# Designing a minibinder against a Halomonas antitoxin-domain protein

The target is the antitoxin Xre/MbcA/ParS-like toxin-binding domain-containing protein from Halomonas.

Target sequence: MAPIEPKQKNLEAIPVPSSTSGKNEQAIELDQKLERLSRIAHISMLTLDVWEDTDAAISWLSRPNQSLNGQIPLVLCETESGKKQVQRVLHALEWGSPP

Starting binder: HKKLTKKEEKKRRRRRLKRKLNFDMKIVDRAIEIFEAEDEGKGKSKEERIEIKKKYYEHAFKLFKEFYKKEDKEIVDDLIEEAKKKVEKELAQ

Backbone model:
């Protein structure tokens, strides 16, 4: 009894697939997709605080962005660091608005 | 005009929340389309894809409830229920 990390087991708790890796990969894949969805939902919320026009907000999220090195904001949400880059750009846009 | 402010504030909040939730749903739909494209060629059946989509939407609705928990609960619940019915109709195909 020595786990310092409550509730979560390491990869050791997941059976090592020897013949059917797709099943374990499906479970990991779903969990990662839910995390991506959480990040996307957070960004969606923040984007509408910056743009009141939903068409503008959708376009901004879905297209390559020069402030993000040509990357698409929705795709950047694949990672927490990518999401934080999107947040910084959104915060900069909101901060720069006149009163 | 306190009466006018209270009534108009509630109507404005509902309008803003409806726009926000509709936008959130469009973005979630787009994200799920991306996830489905990533699953192409992985041999998943249509039934498996539907079950996975249900899990995505269930997660999204939990997130929306959390994000909008400071808003008028009646409005949030009504809008989320409307979105759930739309998703259920789509997935029933």

Every structure and every effect on binding described here is a computed prediction, not a measurement.

## The first helix

What happens when F23V puts a smaller hydrophobic side chain on the binder's first helix?

The design ranks lower than the template, meaning the best design so far, here the starting one. Binder F23 lies against target S44, L48, T54, A57 and I58, whereas valine loses S44 and A57. It is probably too short to fill this largely nonpolar patch.

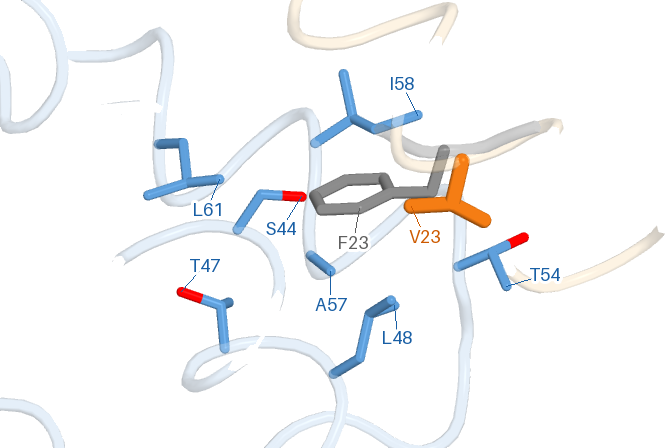
F23V, with the old side chain in gray, the new one in orange and target residues, including S44, L48 and A57, in blue. In every panel, a dashed line is a polar contact in that particular model; a bond that most other predictions lack is treated as absent in the text.

How does F35L fare, farther along the same helix?

It ranks about level with the template and is not kept. Binder F35 rests on target K33 and R36, while leucine reaches only K33. Elsewhere, binder I32 meets target L37, and binder K55 and Y68 lose their packing. The ring appears dispensable.

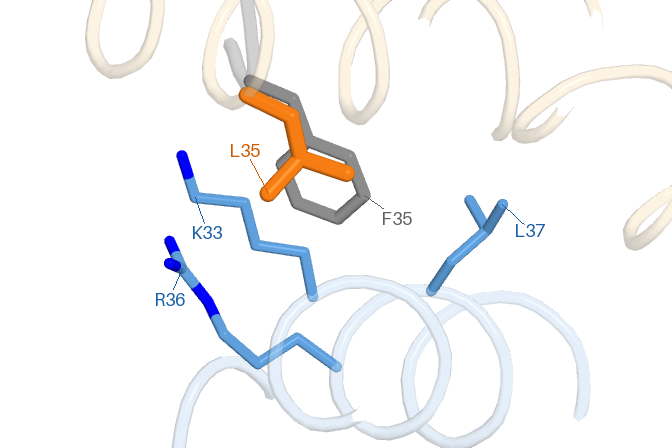
F35L beside target K33, R36 and L37.

What if that ring gains a hydroxyl through F35Y?

This trial ranks lower. Tyrosine keeps target K33 and R36 and adds L37, so the contacts do not explain the drop. One possibility is that its hydroxyl is partly buried without a hydrogen-bond partner.

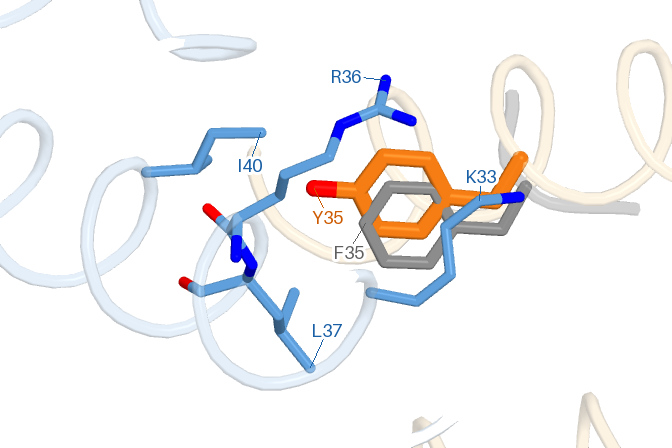
F35Y among target K33, R36, L37 and I40.

## The paired helices and their connecting loop

Where does R16N/F35Y/K55Y place the design?

It ranks far lower. Binder position 16 has no lasting target contact before or after, Y35 again adds target L37, and Y55 on the second helix touches target L30 as the lysine did. Binder Y56 loses target L34, and binder Y68 loses target M45. These losses may compound the cost of F35Y, but the effects of R16N and K55Y cannot be separated.

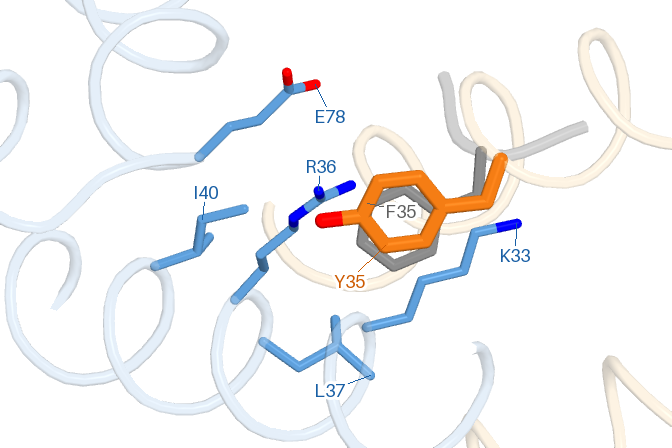
F35Y near target K33, R36 and L37, with the old binder overlaid on the new pose.

What comes of D24L/K44Y/E90K, spanning the first helix, the loop and the third helix?

The ranking is essentially unchanged, and the template stays. Binder position 24 trades a hydrogen bond to target S44 for packing against A41 and M45. Loop position 44 trades a salt bridge with target E29 for packing against Q26, and binder position 90 stays out of contact. The binder shifts, gaining some nonpolar contacts and shedding others, which may balance out.

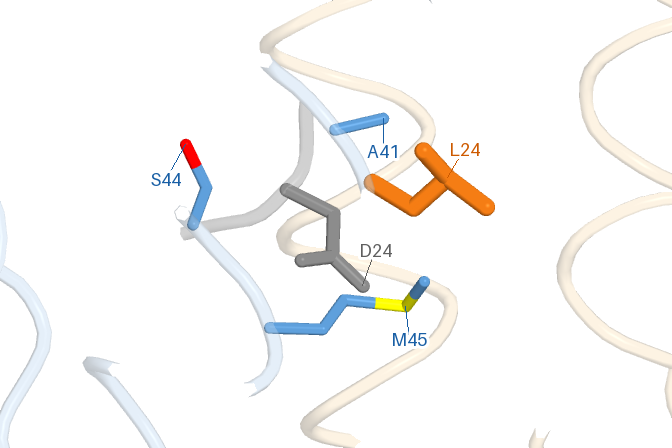
D24L beside target A41, S44 and M45.

How does the design respond to D24N/L63A/F67Q?

It ranks lower. Binder N24 preserves the hydrogen bond to target S44. On the second helix, A63 no longer reaches target S38, and Q67 keeps target M45 but loses A41 and H42. Reduced packing along this helix is a plausible cause, though no edit is isolated.

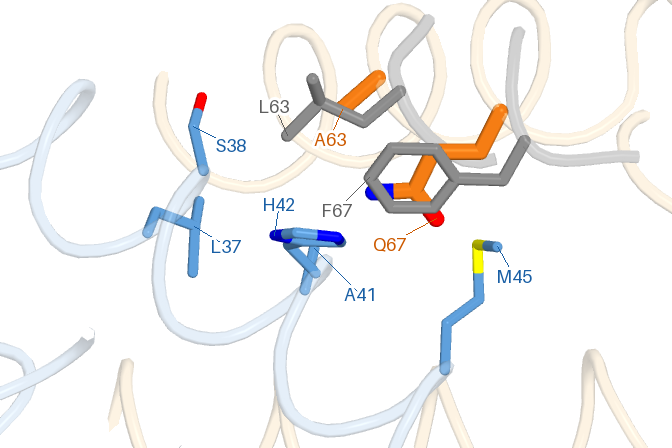
F67Q and L63A opposite target S38, A41, H42 and M45.

What does Y56R do on the second helix?

The result ranks far lower. Binder Y56 nestles against target L30, K33 and L34; with arginine, the binder cannot be placed reliably, so there are no new contacts to compare. A flexible, positively charged side chain is probably a poor substitute for a ring among leucines and a lysine.

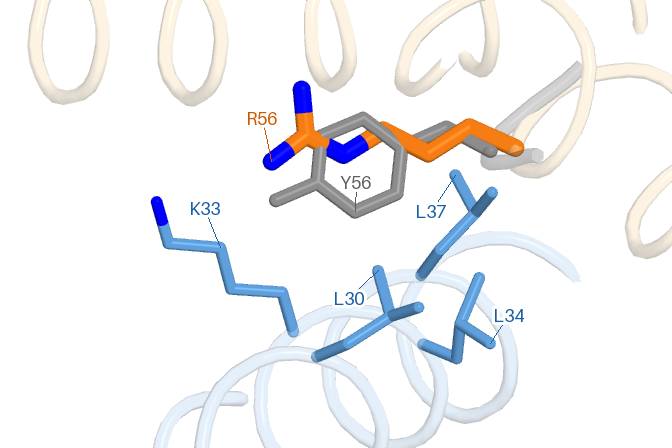
Y56R with target L30, K33, L34 and L37.

How does D24L/K42L/K44Y compare with the template?

It ranks higher and becomes the template. Binder L24 gives up the hydrogen bond to target S44 and settles against A41, a natural partner for a nonpolar side chain. Both lysines' salt bridges to target E29 disappear: binder L42 has no steady partner, while binder Y44 leans on target Q26 and hydrogen-bonds to its backbone. In the shifted pose, binder K20, I52 and Y56 gain target E52, L30 and L37, respectively, although the first helix loses some packing.

D24L/K44Y brought no gain alongside E90K. Either K42L matters in this combination, or E90K masked a benefit.

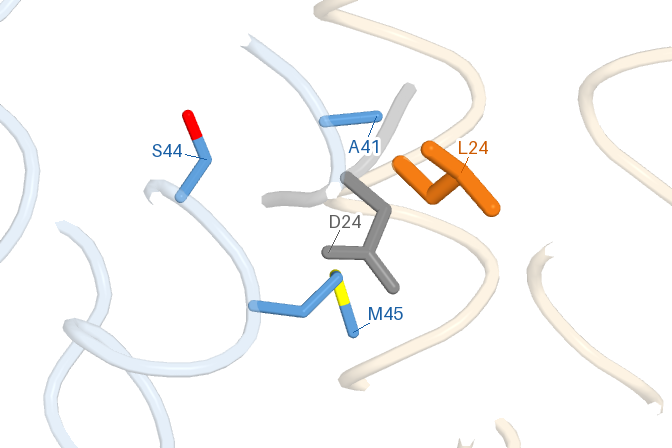
D24L with target A41, S44 and M45.

On this template, what follows from L42Y at the end of the first helix?

The edit ranks lower. Tyrosine forms a hydrogen bond to target E29 where leucine had no steady contact, while binder K20 loses its salt bridge to target E52. A surface hydrogen bond competes with water, so the new one may be worth little.

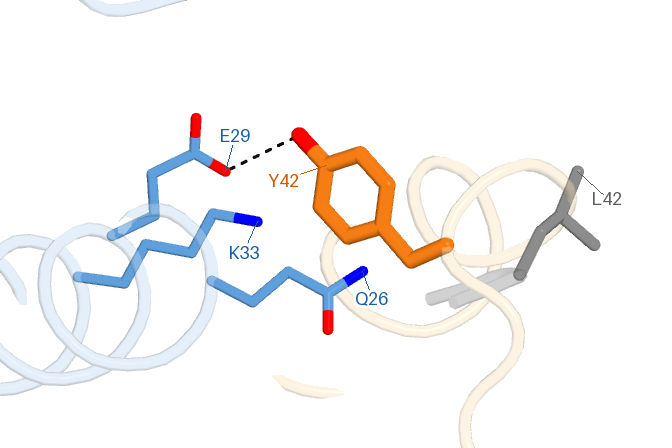
L42Y near target Q26, E29 and K33, with the old binder overlaid on the new pose.

What is the effect of K20I/Y44K/E48V?

The design holds about the same rank, and the edits are not carried forward. Binder I20 still touches target M45 and L48 but cannot form the lysine's salt bridges to D49 and E52. Binder K44 lets go of target Q26, and binder position 48 has no steady contact either way. Added packing by binder F23 and F35 may offset these losses.

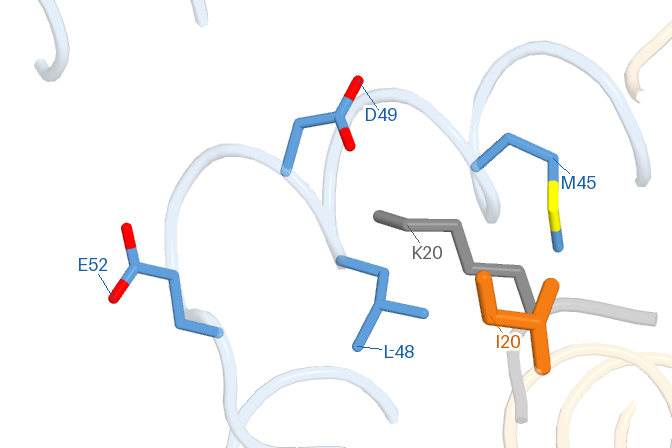
K20I beside target M45, L48, D49 and E52.

## Around target L30, K33 and L34

Does trimming a carbon from the second helix with I52V matter?

The ranking stays about level, so I52 remains. Both side chains touch target L30 and the other contacts hold, suggesting that the extra carbon contributes little.

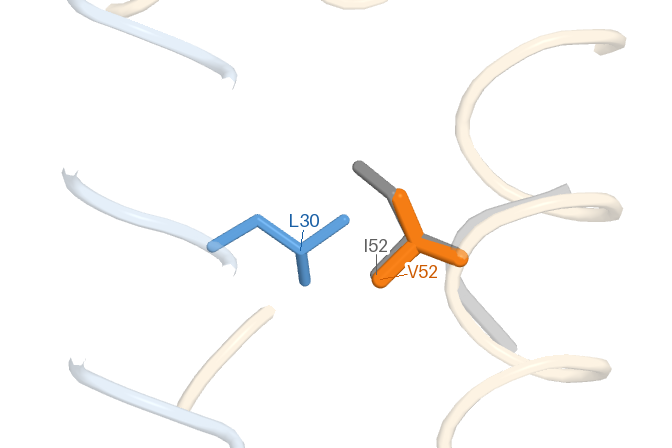
I52V next to target L30.

Where does R16A/Y44R/Y56F land?

It ranks lower than the template. Binder A16 loses a glancing contact with target E52, and binder K20 loses its salt bridge to that residue. Binder R44 still lies against target Q26 but lacks the backbone hydrogen bond, while binder F56 retains the tyrosine's packing on target L34 and L37. The lost polar contacts could be responsible, but a role for the missing hydroxyl at position 56 cannot be excluded.

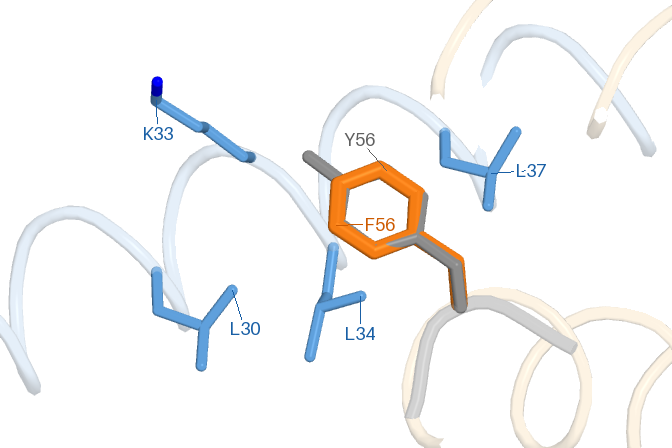
Y56F among target L30, K33, L34 and L37.

What does F35L do on the current template?

This time it ranks higher, and it is carried forward. Here binder F35 only grazes target K33, whereas leucine packs against it. Binder E38 switches its salt bridge from target K33 to R36, and binder F23 and L42 gain target A57 and E29, respectively. The ring was well packed in the starting pose but is loose in this one, which may explain why the same edit helps only now.

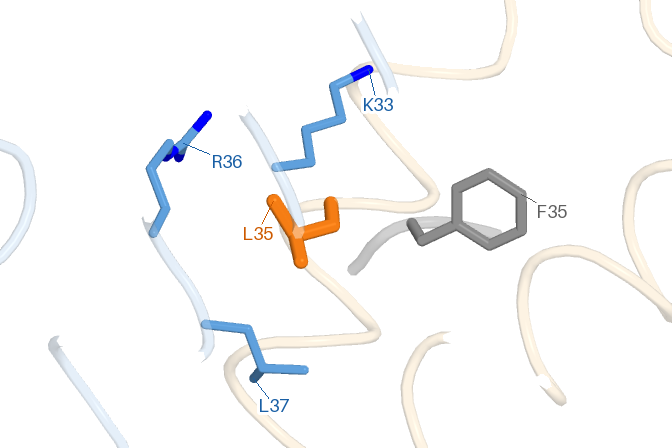
F35L facing target K33, R36 and L37.

## Around target M45 and D49

How does L35K/F67Y/Y68V turn out?

The combination ranks lower. Binder K35 only brushes target L30 and K33, bringing like charges together. Binder Y67 keeps the packing on target H42, M45 and L46 and adds hydrogen bonds to D49 and the M45 backbone. Binder V68, however, loses the tyrosine's packing on target M45 and its hydrogen bond to D49. The new bonds apparently fail to cover the combined losses.

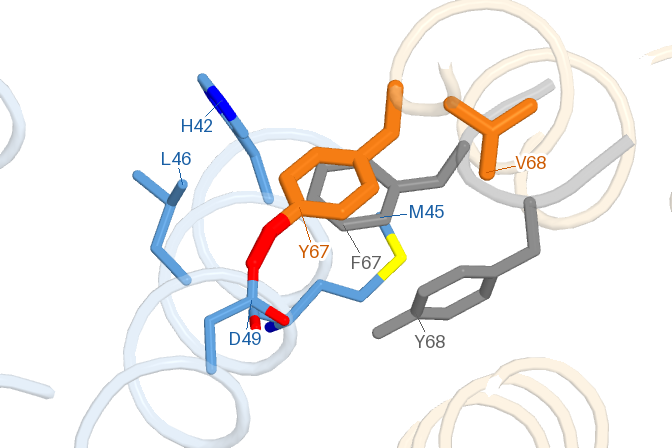
F67Y and Y68V opposite target H42, M45, L46 and D49.

What about Y68R alone?

It ranks far lower. Arginine could in principle pair with target D49, yet it makes no lasting contact, forfeiting both the hydrogen bond to D49 and the packing on M45. Farther away, binder Y56 loses target L30, and binder H59 loses its hydrogen bond to target S38. Y68 may therefore help seat the whole second helix.

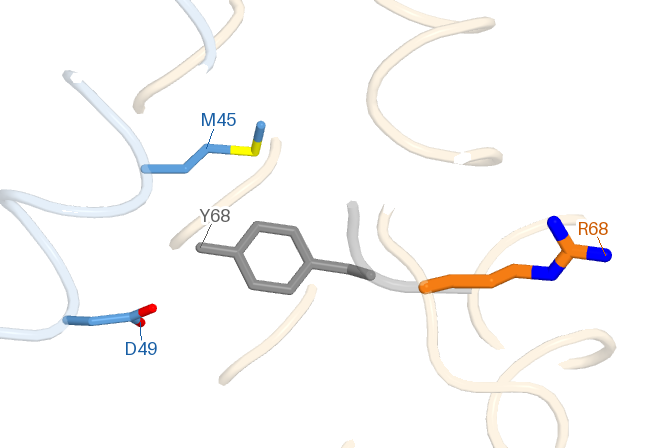
Y68R beside target M45 and D49.

## Around target E29 and L30

What happens when I52R puts a charge on the second helix?

The design ranks higher and becomes the template. Binder I52 has only a marginal contact with target L30 at this stage. Arginine packs against L30 and forms a salt bridge with target E29, despite coming close to the positive target K33. Since valine changed little on an earlier template, the benefit probably comes from arginine's longer reach and charged tip.

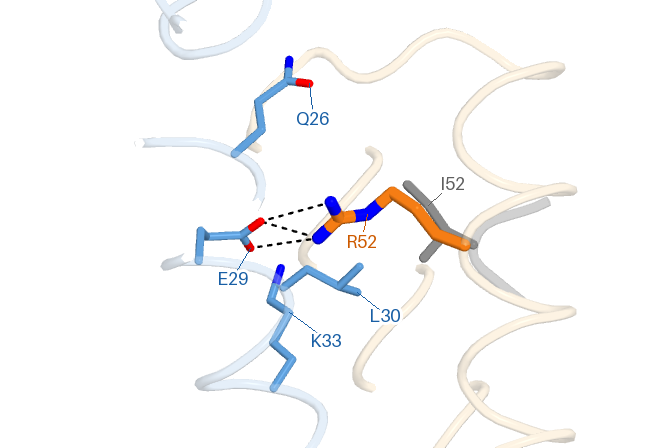
I52R among target Q26, E29, L30 and K33.

## The whole interface

The best design overall carries D24L/F35L/K42L/K44Y/I52R. It ranks far higher than the start, and its interface is predicted with confidence.

Final binder: HKKLTKKEEKKRRRRRLKRKLNFLMKIVDRAIEILEAEDEGLGYSKEERIERKKKYYEHAFKLFKEFYKKEDKEIVDDLIEEAKKKVEKELAQ

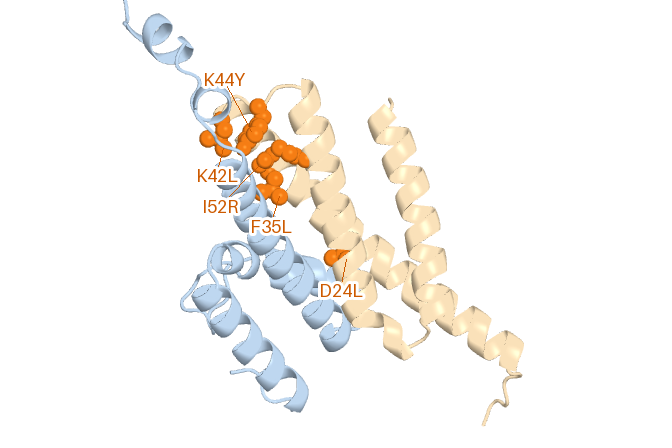
The final complex, with the target in pale blue, the binder in pale orange and the side chains that differ from the start as orange spheres.

The predictions favor aromatic side chains at binder positions 23, 56 and 68. F23 covers the target patch around L48 and I58, Y56 sits against target L30, K33 and L34, and Y68 engages target M45 and D49. Binder L63 and F67 appear to support this packing, though they were changed only in combinations. Binder H59 hydrogen-bonds to target S38 and the L34 backbone but was never varied.

Around these anchors, the predictions favor leucine at binder position 35 once the pose has shifted, and a long, positive side chain at 52 that reaches both target L30 and E29. Binder L24, L42 and Y44 are favored as a set.

They disfavor shrinking binder F23 to valine, placing tyrosine at 35 or 42, and especially replacing Y56 or Y68 with arginine. For predicted binding to this target, a new charge serves best where it adds a salt bridge without giving up nonpolar packing.